The target is a phage head-tail adaptor from Streptomyces, or possibly one domain of it: MLLLPTDDVTILTRPEATRDRQNNRVVDWSDAERTTYRARVQFLSSTETEQQGDQVITDLEVFLPPEAVVTAVDQAEVDGVTYRVHGKPQVQRGAGPIAQLDHMRIVLREVTG

The starting binder is a 79-residue miniprotein: SKEELIENVKEFRKLVRKLPPKAKDFYRAIRPELSSLSSRAERALADDDDDDDEVIRSLRSKLGHFIYRIQQILEEADQ

Here is the predicted structure of the unmutated complex.
């Protein structure tokens, strides 16, 4: 039996901010701790709100293990594309005998422009 | 969109057919919700009214959740 395709989603944990030479707070995402999860990615929406200047906002719905560590200030990488976590990650628990349905659900928004 | 829901339904049916016998308790536990989802999905796909985007999105999300859990069960069984 072929293994079913699942996506690898890498969470970039927001690194601690530092100060530049002008005392501005900066975050260097190259320092981000990266953790990769077996996940499911679904296309949630593409908002083309009359942007004659060429921006399309793409949202993804991602299901992760319930023990995943993700916050609203983190980023994620899917197939080489970087997204920001949009909104609060939510752990959803199955009711009654469906504990196997526990998962974390996050929404990712593509950073474009 | 309706196209994405149709694809999710096909994927779900394919995965359910692959469930090992030891996943029987899982399948039994989700069967009532599956029946409800199937009925709602068939009605949504048959309806030409595109004002139901919120219903379509809700159905895709719920079905995606089940697909994810089935995928995890199948991966565990393959180990």
């Amino acid at each position: 039996m072929l293994l079913l395709p699942t996506d690898d989603v890498t969470i970039l944990t927001r690194p601690e901010a530092t100060r530049d030479r002008q005392n501005n707070r900066v975050v260097d995402w190259s320092d981000a701790e990266r953790t990769t999860y077996r996940a499911r990615v679904q296309f949630l929406s593409s908002t083309e709100t009359e942007q004659q200047g060429d921006q399309v906002i793409t949202d993804l719905e991602v299901f992760l293990p319930p023990e995943a560590v993700v916050t609203a200030v983190d980023q994620a990488e899917v197939d080489g594309v970087t997204y920001r976590v949009h909104g609060k990650p939510q752990v959803q628990r199955g009711a009654g005998p469906i504990a196997q349905l526990d998962h974390m659900r996050i929404v990712l928004r593509e950073v474009t422009g | 969109s309706k196209e994405e829901l149709i694809e999710n339904v096909k994927e779900f049916r394919k995965l359910v057919r692959k469930l090992p016998p030891k996943a029987k308790d899982f399948y039994r536990a989700i069967r009532p919700e599956l029946s409800s989802l199937s009925s709602r999905a068939e009605r949504a796909l048959a309806d030409d009214d595109d004002d139901d985007d919120e219903v379509i999105r809700s159905l895709r999300s719920k079905l995606g959740h089940f697909i994810y859990r089935i995928q995890q069960i199948l991966e565990e069984a393959d180990q």

The site spans target strands bearing Arg38, Arg40, Phe43, Glu61, Phe63, His103 and Arg105, a loop from Leu4 to Thr6, and a helical stretch from Pro97 to Leu101. All structures and binding outcomes here come from computation, and none has been measured. Each mutant is compared with the parent, the best design so far. The starting binder has no reliably modelled position on the target.

The first mutant changes arginine 60 to glutamate and isoleucine 67 to leucine, both in binder helix 3 and without assignable contacts. Predicted binding is essentially unchanged. The placement remains uncertain, and neither edit is kept.

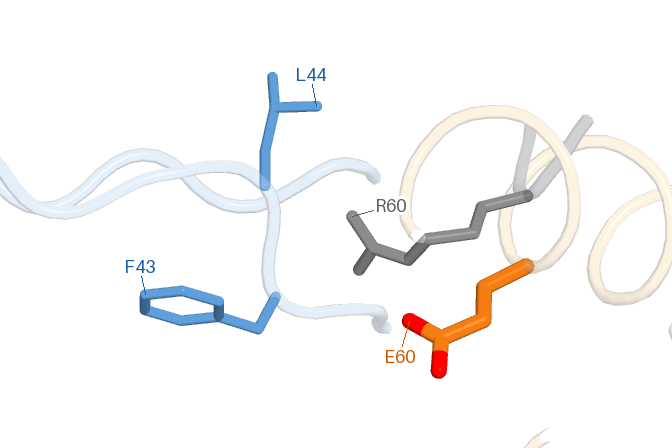
Arginine 60 to glutamate near target Phe43 and Leu44, with the old side chain gray, the new one orange and target residues blue. The close-ups each come from a single predicted structure, whose polar contacts are dashed; the description keeps to bonds found in a majority of the models.

Also in helix 3, and again with no known contacts, come phenylalanine 66 to tyrosine and glutamine 72 to leucine. The pair is predicted to improve binding greatly and becomes the parent. The binder now settles into place, with Tyr66 against target Leu101 and Leu72 against target Thr6 and Arg38. Added nonpolar contact may help anchor the helix, though neither edit can be credited alone.

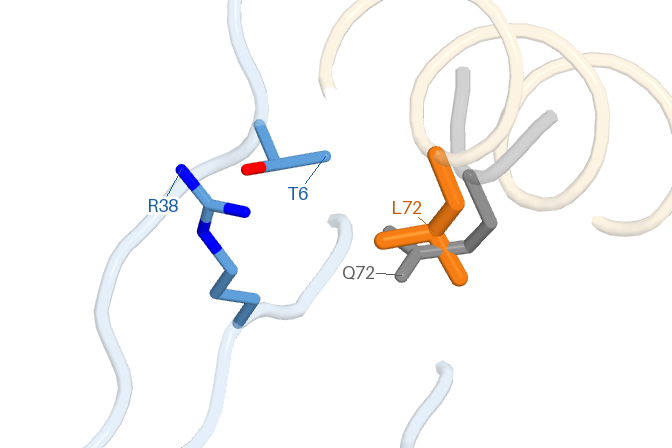
Glutamine 72 to leucine, with target Thr6 and Arg38.

In helix 1, the next mutant changes glutamate 4 to lysine and lysine 18 to valine. The old residues graze target Phe43 and Leu3, respectively. This is predicted to impair binding, and the parent stays. Neither replacement holds a contact, although binder Asn8 gains a hydrogen bond to target Arg40. Such small changes do little to explain the result.

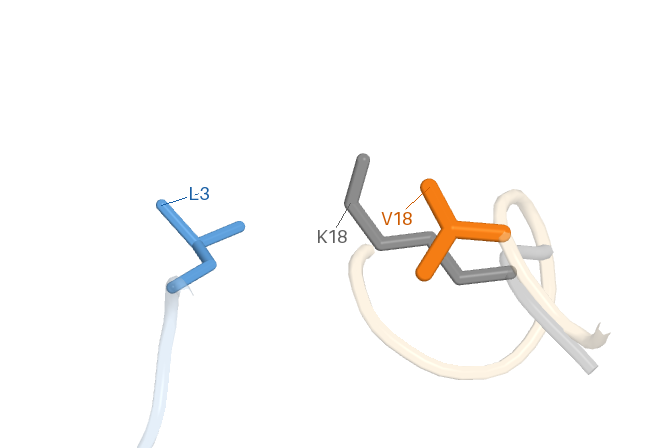
Lysine 18 to valine, with target Leu3.

Three edits come together: phenylalanine 26 to tryptophan in helix 2, and arginine 57 to asparagine and serine 61 to leucine in helix 3. On the target, the phenylalanine rests on Gln100 and Leu101, the arginine lies against Leu44, and the serine hydrogen-bonds to Glu61. The combination is predicted to impair binding and is dropped. The binder shifts, leaving Trp26 and Leu61 with only glancing contacts and Asn57 with no steady partner. Extra bulk and the lost hydrogen bond could both contribute.

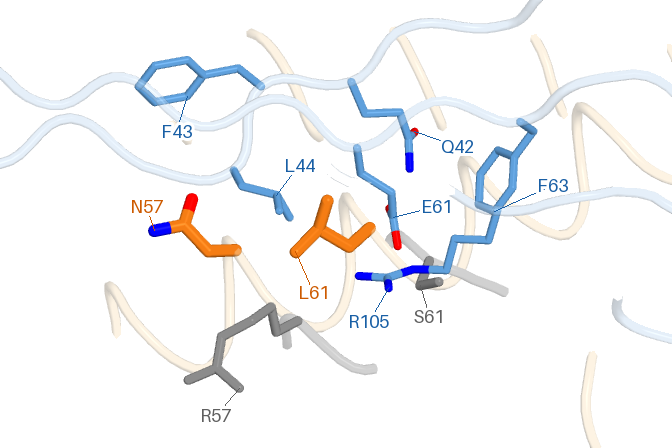
Serine 61 to leucine and arginine 57 to asparagine, with target Gln42, Phe43, Leu44, Glu61, Phe63 and Arg105.

Changing tyrosine 66 to tryptophan enlarges the ring that sits on target Leu101. The model predicts a severe impairment of binding, so the tyrosine stays. The mutant has no dependable placement, perhaps because the double ring cannot fit here.

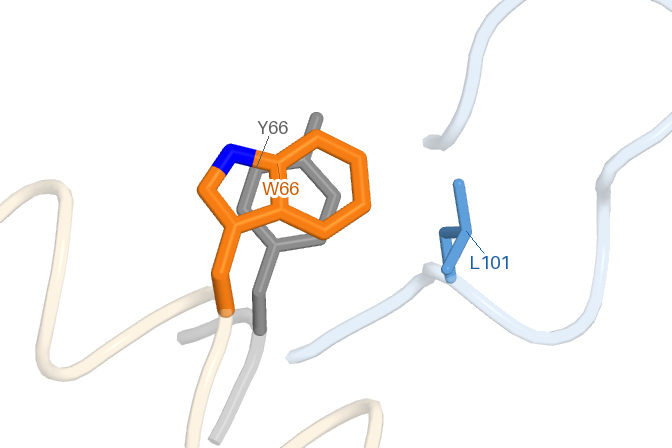
Tyrosine 66 to tryptophan, with target Leu101.

Next is leucine 15 to tryptophan, where helix 1 leans on target Leu4. This too is predicted to impair binding sharply and is discarded. The binder again loses its defined position, suggesting little room for a large ring beside this loop.

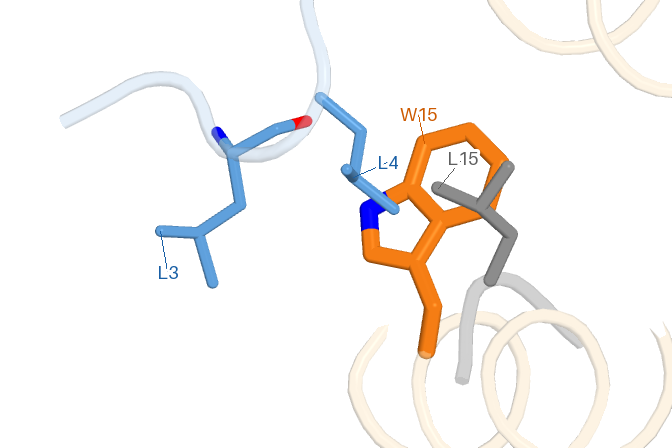
Leucine 15 to tryptophan, overlaid on the parent's pose, with target Leu3 and Leu4.

The following mutant combines tyrosine 68 to glutamine with aspartate 78 to valine, both in helix 3. The tyrosine hydrogen-bonds to the backbone of target Arg38 and nestles among Arg38, Ala39, Arg40, Phe63 and Leu64, while the aspartate touches target Leu2. The pair is predicted to impair binding greatly and is not kept. No reliable placement survives. Losing such a well-connected ring is the likelier cause, but the second edit may share the blame.

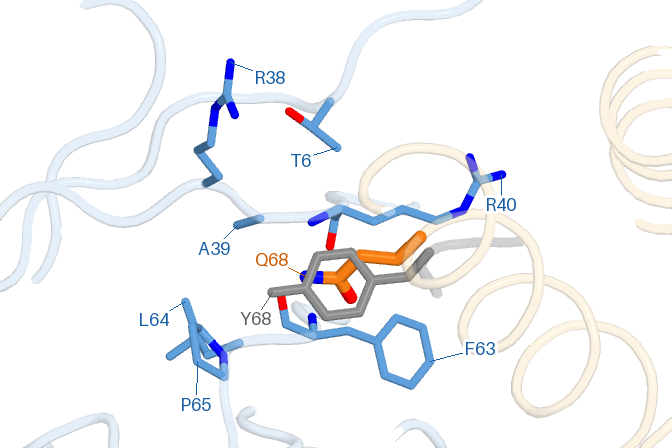
Tyrosine 68 to glutamine, overlaid on the parent's pose, with target Thr6, Arg38, Ala39, Arg40, Phe63, Leu64 and Pro65.

Histidine 65 to glycine removes a helix 3 side chain that contacts target Phe63, Leu101 and His103 and hydrogen-bonds to His103 and the Leu101 backbone. The edit is predicted to improve binding, giving a new parent. Gly65 only brushes target Phe63 and His103, but binder Ser61 and Asn8 gain hydrogen bonds to target Arg105 and Arg40, and binder Glu33 reaches target Ala95. Despite its contacts, the histidine may have kept the surrounding surfaces from seating well.

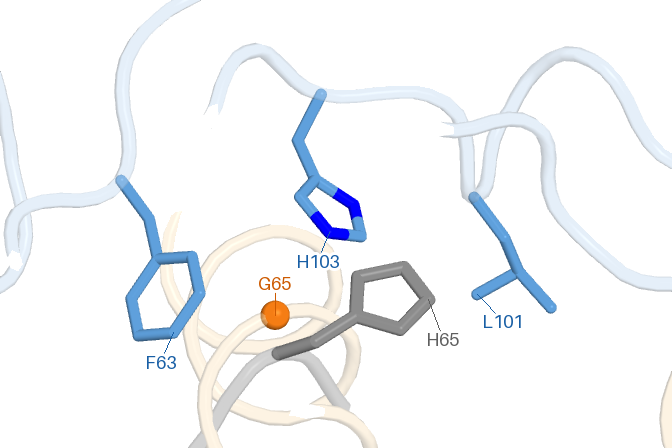
Histidine 65 to glycine, with target Phe63, Leu101 and His103.

A single edit follows, tyrosine 68 to valine, at the ring whose partners between target Arg38 and Leu64 now also include His103. It is predicted to impair binding, and the parent stands. Valine still meets target Ala39, Arg40 and Phe63, but loses the other partners and the backbone hydrogen bond. It is probably too short for this space, and new contacts by binder Tyr66 do not compensate.

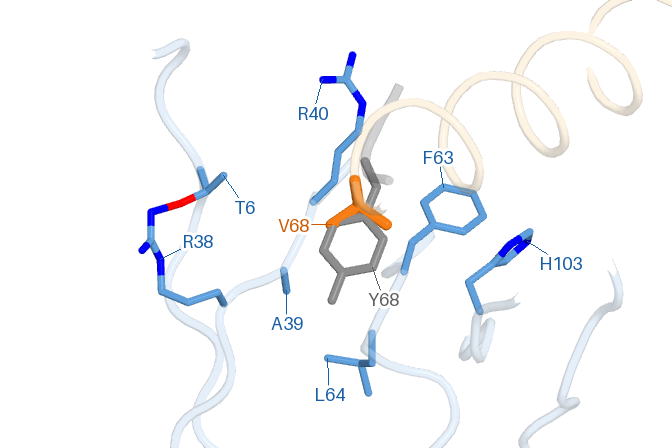
Tyrosine 68 to valine, with target Thr6, Arg38, Ala39, Arg40, Phe63, Leu64 and His103.

Arginine 69 to lysine keeps the charge of a helix 3 residue that lies on target Gln100 and Leu101 and hydrogen-bonds to the backbones of Gln100 and Asp102. Binding is predicted to improve, and this mutant becomes the parent. Lysine rests on target Leu101 and Asp102, retaining the bond to the Asp102 backbone, while binder Asn8 loses its bond to target Arg40. The slimmer tip may fit this turn more easily.

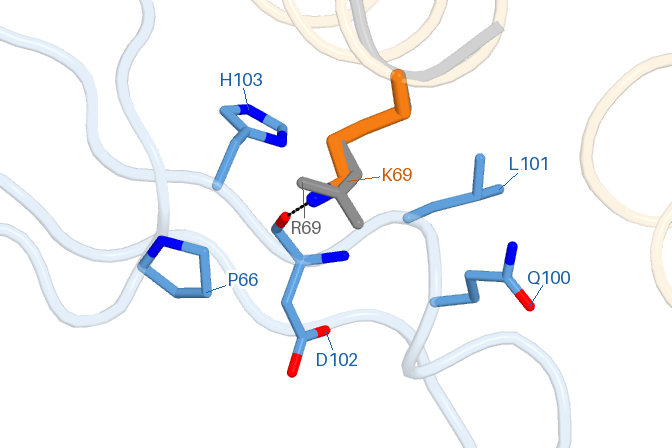
Arginine 69 to lysine, with target Pro66, Gln100, Leu101, Asp102 and His103.

In helix 2, glutamate 33 to proline replaces a residue lying against target Ile98. The edit is predicted to impair binding and is set aside. Proline touches target Ala95 instead, and binder Tyr66 loses contact with target His103. Lacking a backbone amide hydrogen, proline may distort the helix.

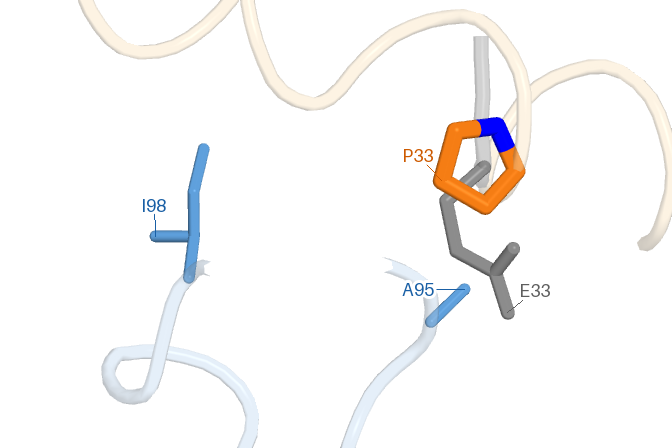
Glutamate 33 to proline, with target Ala95 and Ile98.

One mutant edits all three helices: glutamate 4 to arginine, alanine 44 to valine and glutamine 71 to glutamate. Binder Glu4 grazes target Phe43, Ala44 has no steady partner, and Gln71 touches target Thr6 and hydrogen-bonds to the Leu4 backbone. Together they are predicted to improve binding, and all are carried forward. Arg4 now lies on target Phe43, and Val44 remains out of contact. Glu71 meets target Pro5 and Thr6 and forms a salt bridge with Arg40, as binder Glu11 gives up its own bridge to that arginine. The new charge pair and the arginine's contact with an aromatic ring are plausible causes, though their effects cannot be separated.

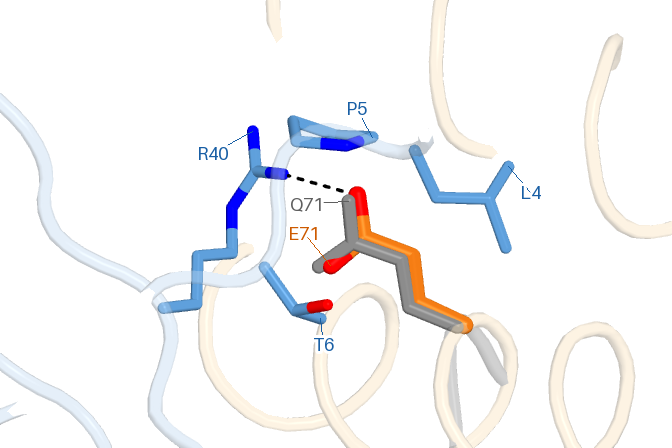
Glutamine 71 to glutamate, with target Leu4, Pro5, Thr6 and Arg40.

Arginine 4 to leucine is then paired with valine 55 to glutamate in helix 3. The arginine rests on target Phe43, while the valine has no lasting target contact. The pair is predicted to impair binding, so the parent remains. Leu4 scarcely reaches target Phe43, Glu55 finds no partner, and helix 2 rearranges its contacts around target Ile98. Arginine's reach may matter, but the new charge could also disturb the binder's fold.

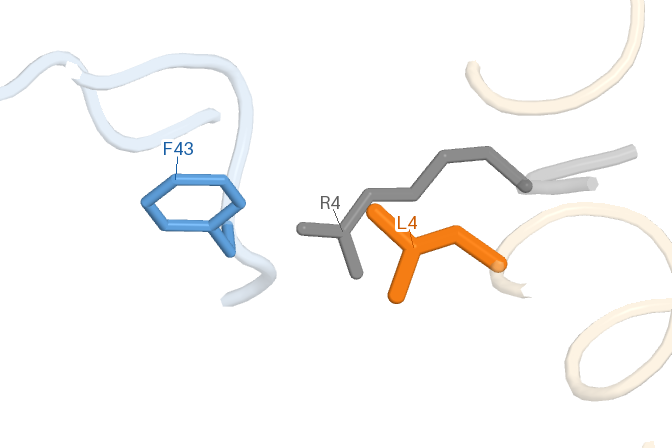
Arginine 4 to leucine, with target Phe43.

Glutamate 33 to proline returns on this newer parent, where the glutamate still touches target Ile98. This time it is predicted to impair binding severely, and it is dropped. Proline again meets target Ala95, while binder Phe26 and Ala29 lose their contacts with target Leu101 and Pro97. Losses along helix 2 fit the idea of a distorted backbone.

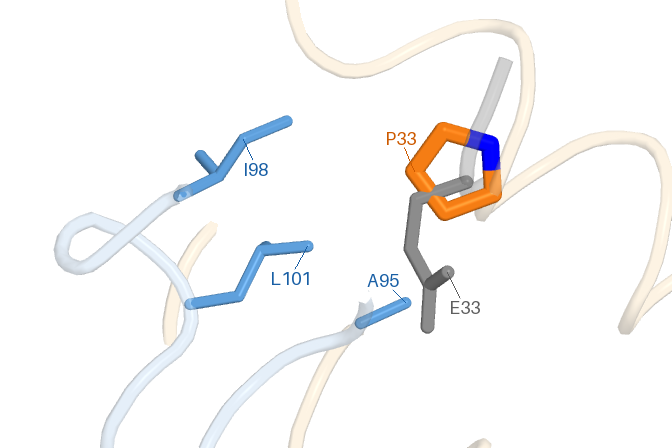
Glutamate 33 to proline, with target Ala95, Ile98 and Leu101.

Tyrosine 68 to tryptophan enlarges the ring that bonds to the target's Arg38 backbone and lies among Arg40, Phe63 and their neighbors. A large impairment of binding is predicted, and tyrosine is retained. Tryptophan keeps most of the packing but loses Arg38, including the hydrogen bond, and binder Arg4, Asn8 and Ile67 also lose contacts. Taken with the glutamine and valine mutants, this suggests a need for both tyrosine's size and its hydroxyl.

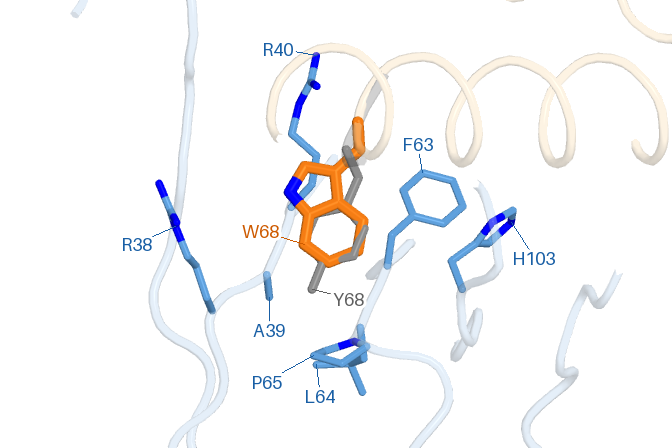
Tyrosine 68 to tryptophan, with target Arg38, Ala39, Arg40, Phe63, Leu64, Pro65 and His103.

In helix 1, glutamate 11 to tyrosine alters a residue in faint contact with target Arg40. The edit is predicted to impair binding and is not kept. The ring only skims target Leu4 and Arg40, while binder Arg60 loses its salt bridge to target Glu61 and binder Glu33 slips off target Ile98. Removing a negative charge near the arginine may contribute.

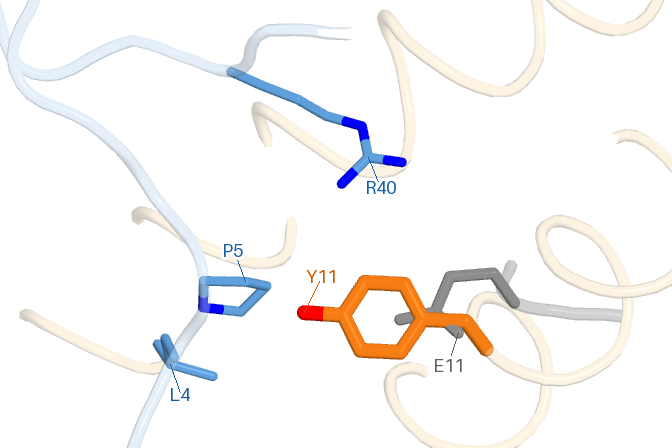
Glutamate 11 to tyrosine, with target Leu4, Pro5 and Arg40.

The best design overall carries Arg4, Val44, Gly65, Tyr66, Lys69, Glu71 and Leu72. It has a confidently modelled interface and is predicted to bind far better than the starting binder.

Its sequence is: SKERLIENVKEFRKLVRKLPPKAKDFYRAIRPELSSLSSRAERVLADDDDDDDEVIRSLRSKLGGYIYKIELILEEADQ

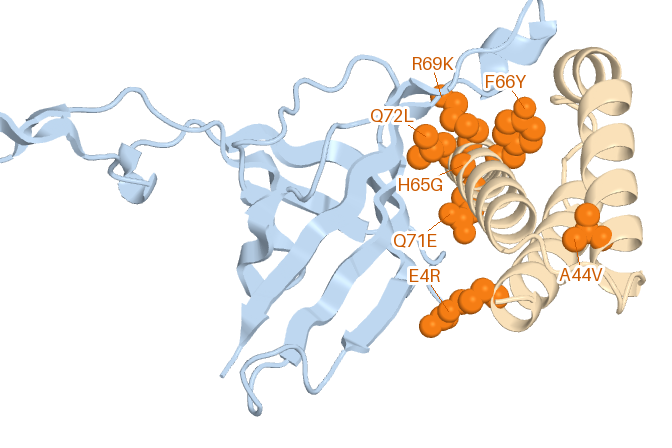
The final complex, with the target pale blue, the binder pale orange and the side chains that differ from the start as orange spheres.

For this target, the predictions favor an interface built on binder helix 3. Tyrosine at 68 fills the space by target Phe63 and bonds to the Arg38 backbone, while tyrosine at 66 covers target Leu101 and His103. Glycine is preferred to histidine at 65, and lysine to arginine at 69. In the final model, binder glutamates at 71 and 75 pair with target Arg40 and Arg38, and binder Ser61 hydrogen-bonds to target Glu61 and Arg105. Binder Phe26, Ala29, Ile30 and Glu33 cover the target's helical stretch, and binder Arg4 reaches target Phe43.

The predictions disfavor tryptophan at binder positions 15, 66 and 68, valine at 68, tyrosine at 11 and proline at 33. Overall, they favor close fit and complementary charge over added bulk.